# Designing a minibinder for a cotton Agenet domain protein

The starting design is a helical minibinder of 74 residues. It lays its first helix across the strands of the target, an Agenet domain-containing protein from Gossypium, while a loop and its second helix add contacts alongside. All structures and binding effects described here are computed predictions, not laboratory measurements.

Target sequence: MMESETDNAEASKAGTGNILEESDQKTKEKEEEFSEGAHVEVTNIDGDGSNPAWFAATIVKPVGNNRYLIRFETLRTEDDTGFLEKEMDSLHIRPPPPHIPVPHQFKMFDNVDALYKGGWWKGIITRVLPRGSRYKVHFDNNGKVMEFKHSDLRLHLDWIDRKWTKPSPGVHL

Starting binder sequence: SLSPEERLKRLMADIILDTMDDRRVPPEVRGMTFREFVRRALGRPLSSEELRRLAVEVAREVMRRMEERKRRRQ

Along the first helix, the binder's P4, R7 and L8 rest against the target's tail residue L173. Its L11 and D14 meet target H138, and its D18 and D22 form salt bridges with target R127. In the second helix, F37, R40 and A41 gather around target F109. Mutations always refer to the binder, and each variant is made from, and compared with, the best design so far.

## The first two helices and the target's tail

What does L8Y do in the first helix? Predicted binding is weaker, and the variant cannot be placed reliably on the target. Leucine lay against target L173, so the bulkier, more polar tyrosine may fit that spot poorly.

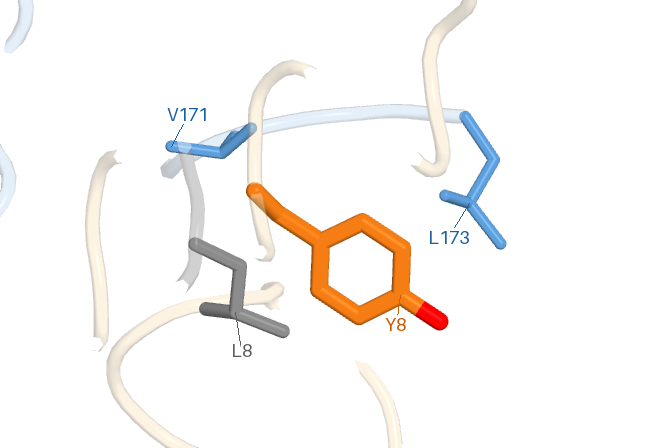
L8Y near target V171 and L173, with the old side chain gray, the new one orange and target residues blue. In every panel, a dashed line is a polar contact in that particular model; the text goes by what most predictions agree on, which may be fewer bonds.

How does I15V/D18Y/L42M fare, spanning two helices? It ranks worse, again with an uncertain placement. Tyrosine cannot keep D18's salt bridges to target R127 and K136, valine shortens a side chain that touched target M108 and T126, and methionine replaces a partner of target L173. Any of these could be responsible.

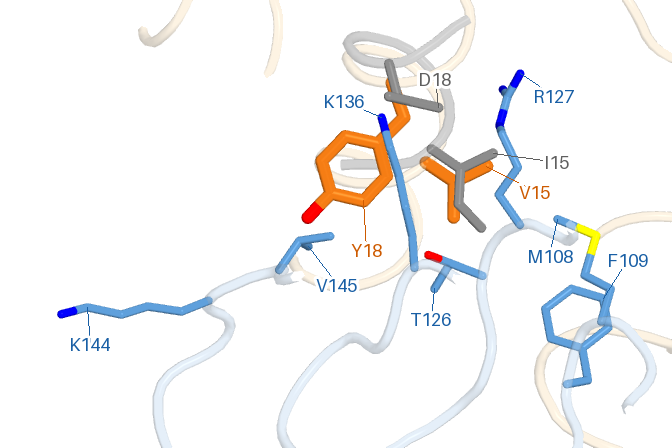
D18Y and I15V, laid onto the earlier design's pose, with target M108, T126, R127 and K136.

What comes of R7M/L42A, in the same two helices? Predicted binding is far stronger, making this the best design so far. Where arginine touched target L173, methionine lies against H138, D140 and V171. The small A42 still touches target L173, and its backbone now hydrogen-bonds to that of H172 and L173, perhaps because the tail can come closer. The binder's L8 and L11 also gain contacts. The two mutations share the credit.

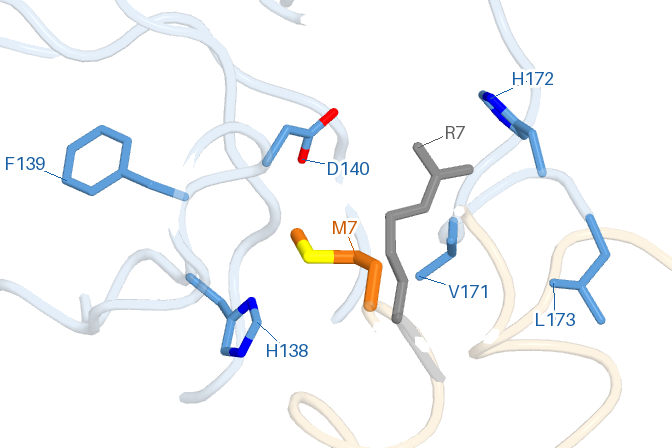
R7M with target H138, D140, V171 and L173.

And E28D/R40Q/A42M, in the loop and second helix? This is expected to be a far weaker binder. D28 and Q40 keep their target partners, M108 and F109. M42, however, only grazes the tail and loses the backbone hydrogen bonds, while binder E5 and L8 let go of target L173. Crowding at position 42 is a plausible cause, though it is not isolated.

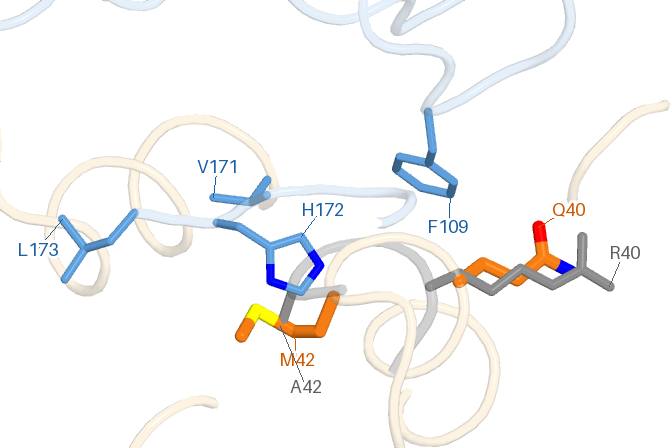
A42M and R40Q with target F109, V171, H172 and L173.

## The strand face and flanking loops

What happens with D14L, midway along the first helix? It ranks worse. Leucine still touches target H138 and V145 but cannot make aspartate's hydrogen bond to H138, suggesting that this site rewards a polar group.

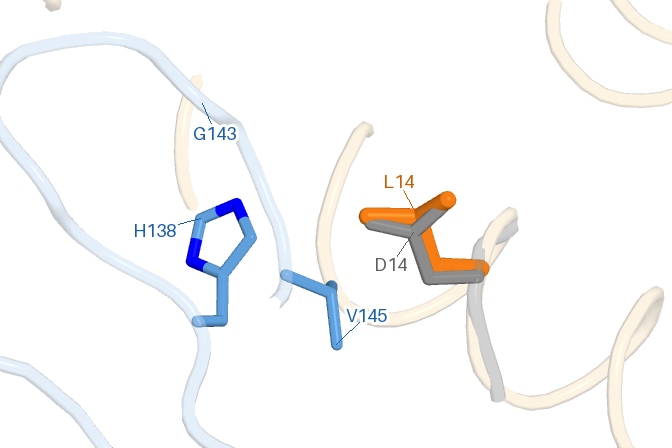
D14L with target H138 and V145.

How does the loop take E28P? Predicted binding is weaker. Glutamate leaned on target M108, whereas proline just brushes R127. Binder D22 loses its salt bridge to target R127, and L11 loses target I124 and T126. Binder R24 gains a salt bridge to target E147, but both it and D22 end up near like charges. Proline's rigid backbone may shift how the binder sits.

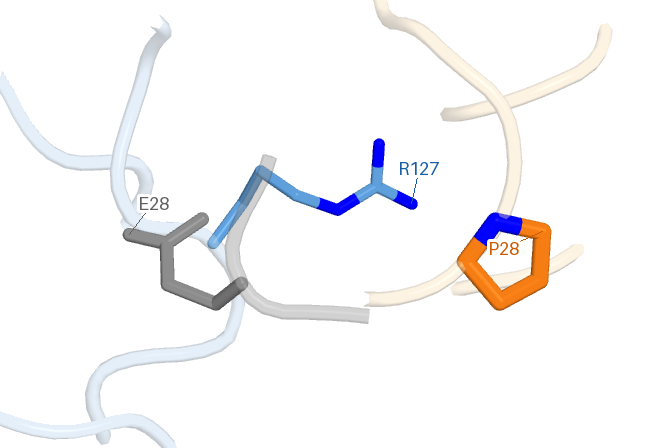
E28P near target R127, with the old binder laid onto the new pose.

Where does L11S/D14F/V29L lead, in the first helix and loop? The variant ranks far worse and has no dependable bound position. Serine removes most of a side chain that touched target I124, T126 and H138, phenylalanine cannot keep D14's hydrogen bond, and leucine enlarges a partner of target M108. Their effects cannot be separated.

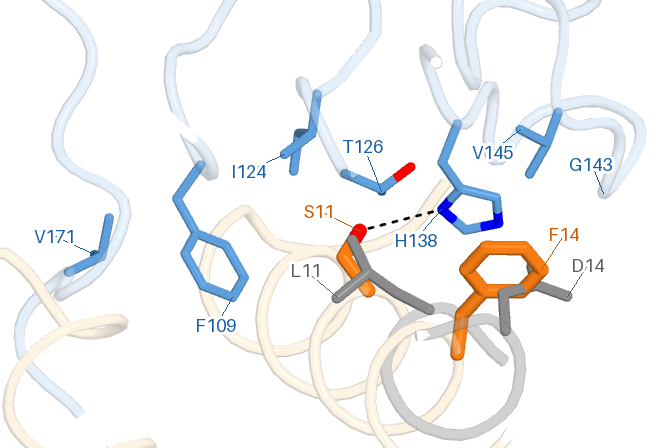
L11S and D14F with target I124, T126, H138 and V145.

What about L2F/L46V, both outside the helices? Predicted binding is about the same, so neither mutation is kept. F2 settles against target N142, which leucine only skimmed, but V46 loses target L173, and binder E5 and L8 lose their tail contacts. Gains and losses may cancel.

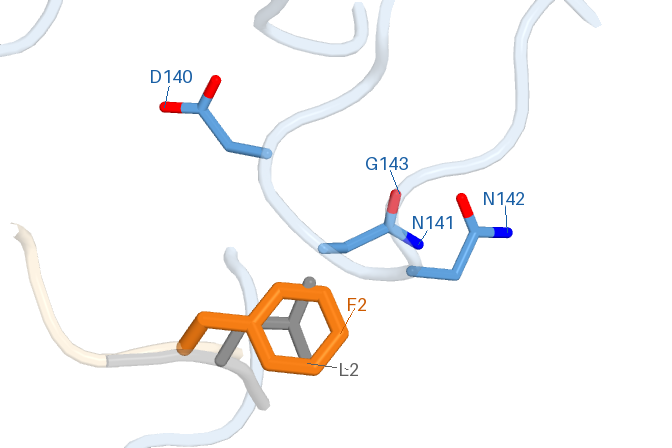
L2F with target D140, N141, N142 and G143.

What does D14H bring to the first helix? It is expected to be a stronger binder and becomes the best design so far. The hydrogen bond moves from target H138 to T126, while the ring lies against T126, H138 and V145. Histidine seems to offer both a polar group and a flat contact surface, outweighing a few contacts lost by binder E5 and L11.

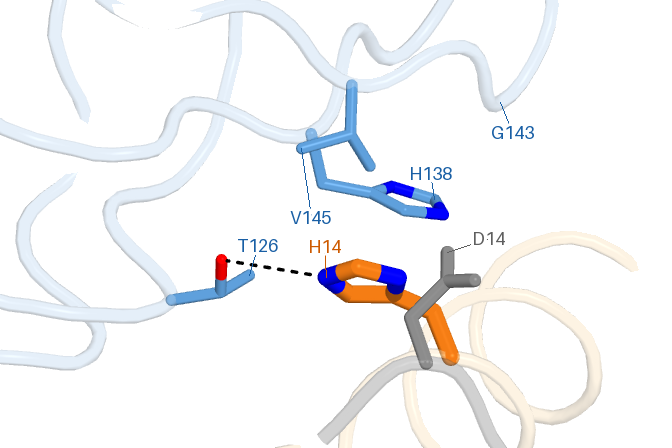
D14H with target T126, H138 and V145.

And M7N, two turns earlier? It ranks better and is carried forward. Methionine touched target D140 and V171. Asparagine keeps V171 and hydrogen-bonds to H138 and D140, while binder L11 regains target I124. An amide can both donate and accept hydrogen bonds, which probably suits these polar neighbours.

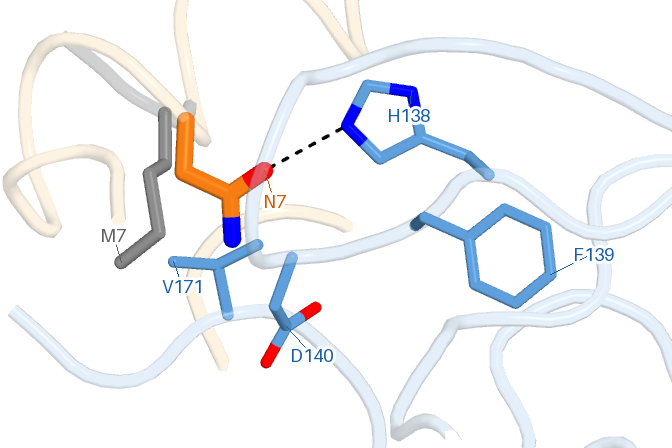
M7N with target H138, D140 and V171.

## Around F109 and H138

How does R10E/R40Y turn out, with one mutation in each contacting helix? Predicted binding is weaker. R10 hydrogen-bonded to the backbone of target N142, while glutamate merely grazes H138. Y40 touches target F109, as arginine did. The lost bond may matter, as may binder R24 now approaching the like-charged target R127.

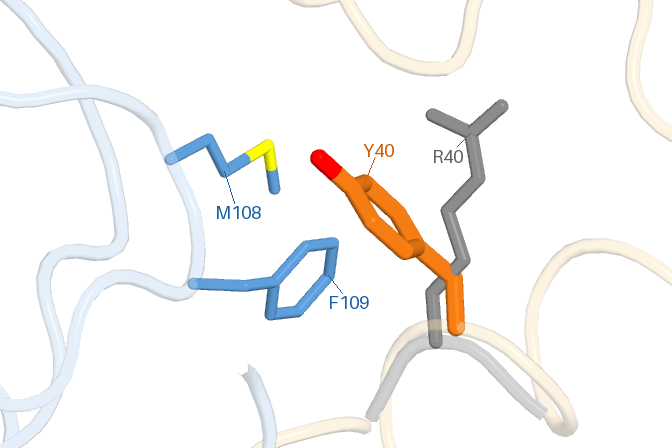
R40Y with target M108 and F109.

What follows from L8W/F37N/A42F, across those helices? It ranks far worse, and its placement is unreliable. Large rings replace two side chains that met the target's tail, and a small polar residue replaces an aromatic partner of target F109. Crowding and lost hydrophobic contact are both possible explanations.

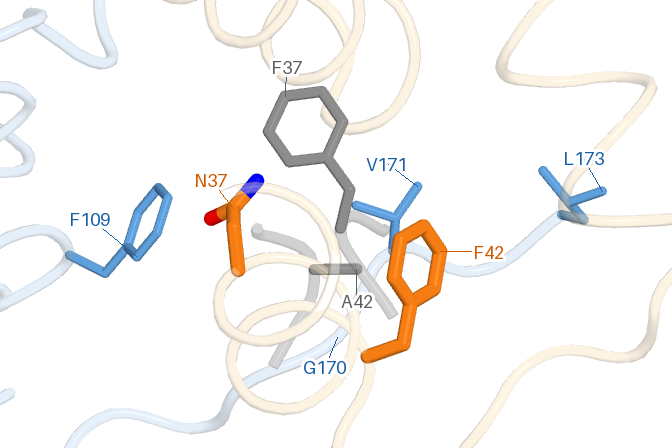
A42F and F37N with target F109, V171 and L173.

What is the effect of L11T, in the first helix? A weaker binder is expected. Threonine gains a hydrogen bond to target H138 but no longer reaches I124. Leucine's larger nonpolar surface and greater helix preference may be worth more than the new bond.

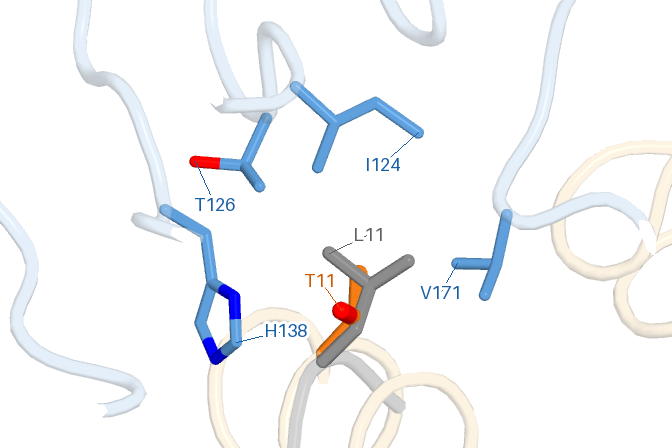
L11T with target I124, T126, H138 and V171.

And N7Y/D18A, along the same helix? Predicted binding is far weaker, with no trustworthy arrangement of the complex. Tyrosine replaces the amide that bonded to target H138 and D140, and alanine cannot form salt bridges with R127 and K136. Either change could be costly.

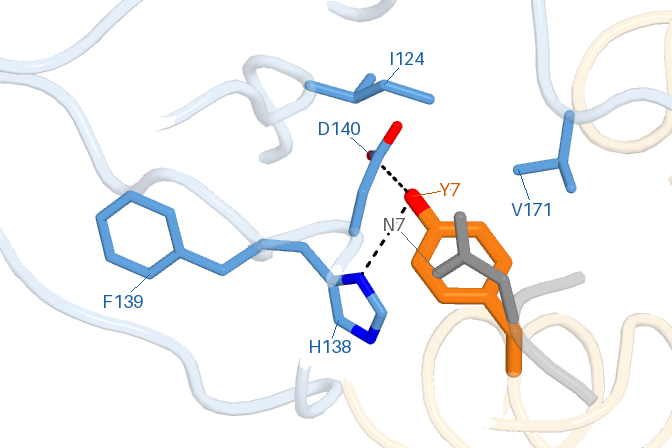
N7Y with target H138, D140 and V171.

## Around M108 and the interface edges

How does D22E/V29L/E50Q do, spread over the first helix, loop and third helix? It ranks better, and all three mutations are kept. The longer E22 still touches target R127 but shifts its salt bridge to K136. L29 meets target M108 and F109, as valine did, perhaps more snugly. Position 50 has no lasting target contact before or after. The contacts do not single out a cause.

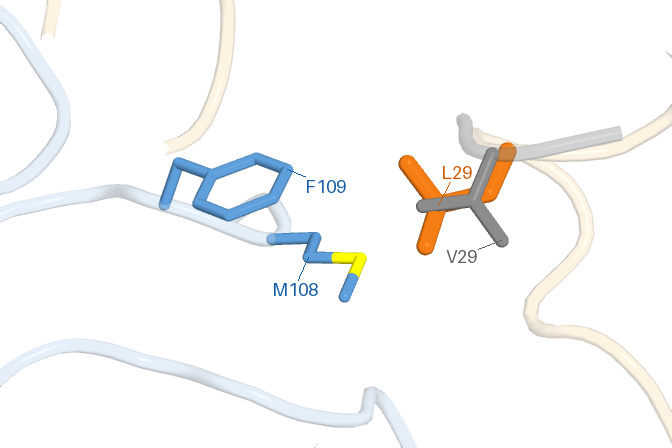
V29L with target M108 and F109.

What about L2Y/I15L, at the N-terminus and in the first helix? Predicted binding is weaker. Y2 adds target N141 to its contact with N142, and L15 keeps isoleucine's partners, target M108, F109 and T126. Binder N7, however, loses its hydrogen bond to target H138 and its contact with V171, which may explain the drop.

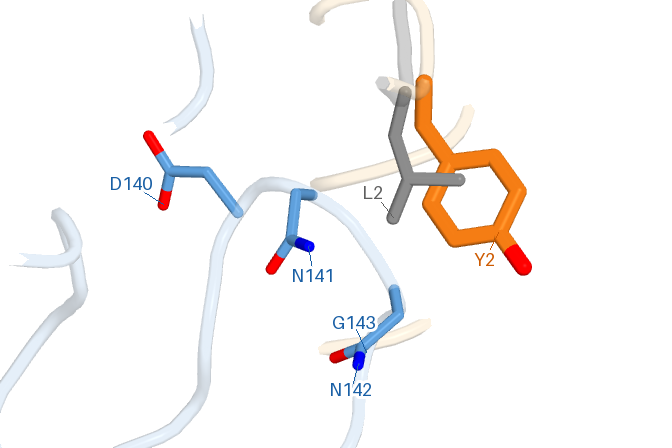
L2Y with target D140, N141, N142 and G143.

## What this target wants

The best design overall carries R7N/D14H/D22E/V29L/L42A/E50Q. It ranks far better than the start, and its interface is predicted with confidence.

Final binder sequence: SLSPEENLKRLMAHIILDTMDERRVPPELRGMTFREFVRRAAGRPLSSEQLRRLAVEVAREVMRRMEERKRRRQ

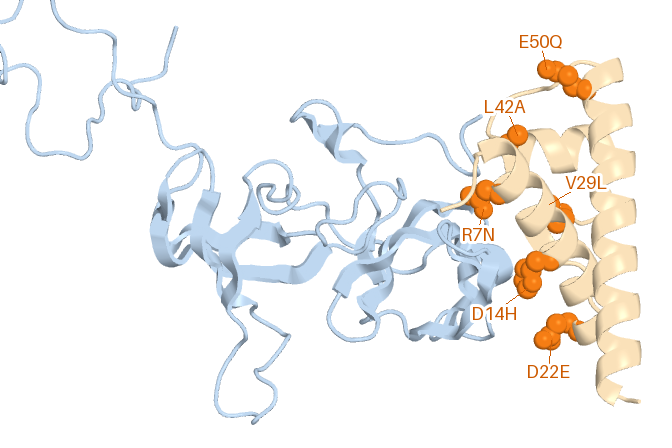
The final complex, with the target pale blue, the binder pale orange and side chains that differ from the start as orange spheres.

The predictions favor a first helix that mixes hydrogen bonding with nonpolar contact. Asparagine at binder position 7 pairs with target H138 and D140, and histidine at 14 with T126. Leucines at 8 and 11 meet the target's tail and H138, respectively, and isoleucine at 15 meets M108, F109 and T126. Acidic residues at 18 and 22 face target R127 and K136.

Beyond that helix, the favored design covers target M108 and F109 with binder L29 and meets F109 with F37. It keeps a small alanine at 42 beside the tail. Support for positions 15, 18, 22, 29, 37 and 42 comes only from contacts and combined mutations, so it is less certain.

The predictions argue against tyrosine at 8, threonine at 11, leucine at 14 and proline at 28. More tentatively, they discourage bulk at 42 and removing the charge at 18.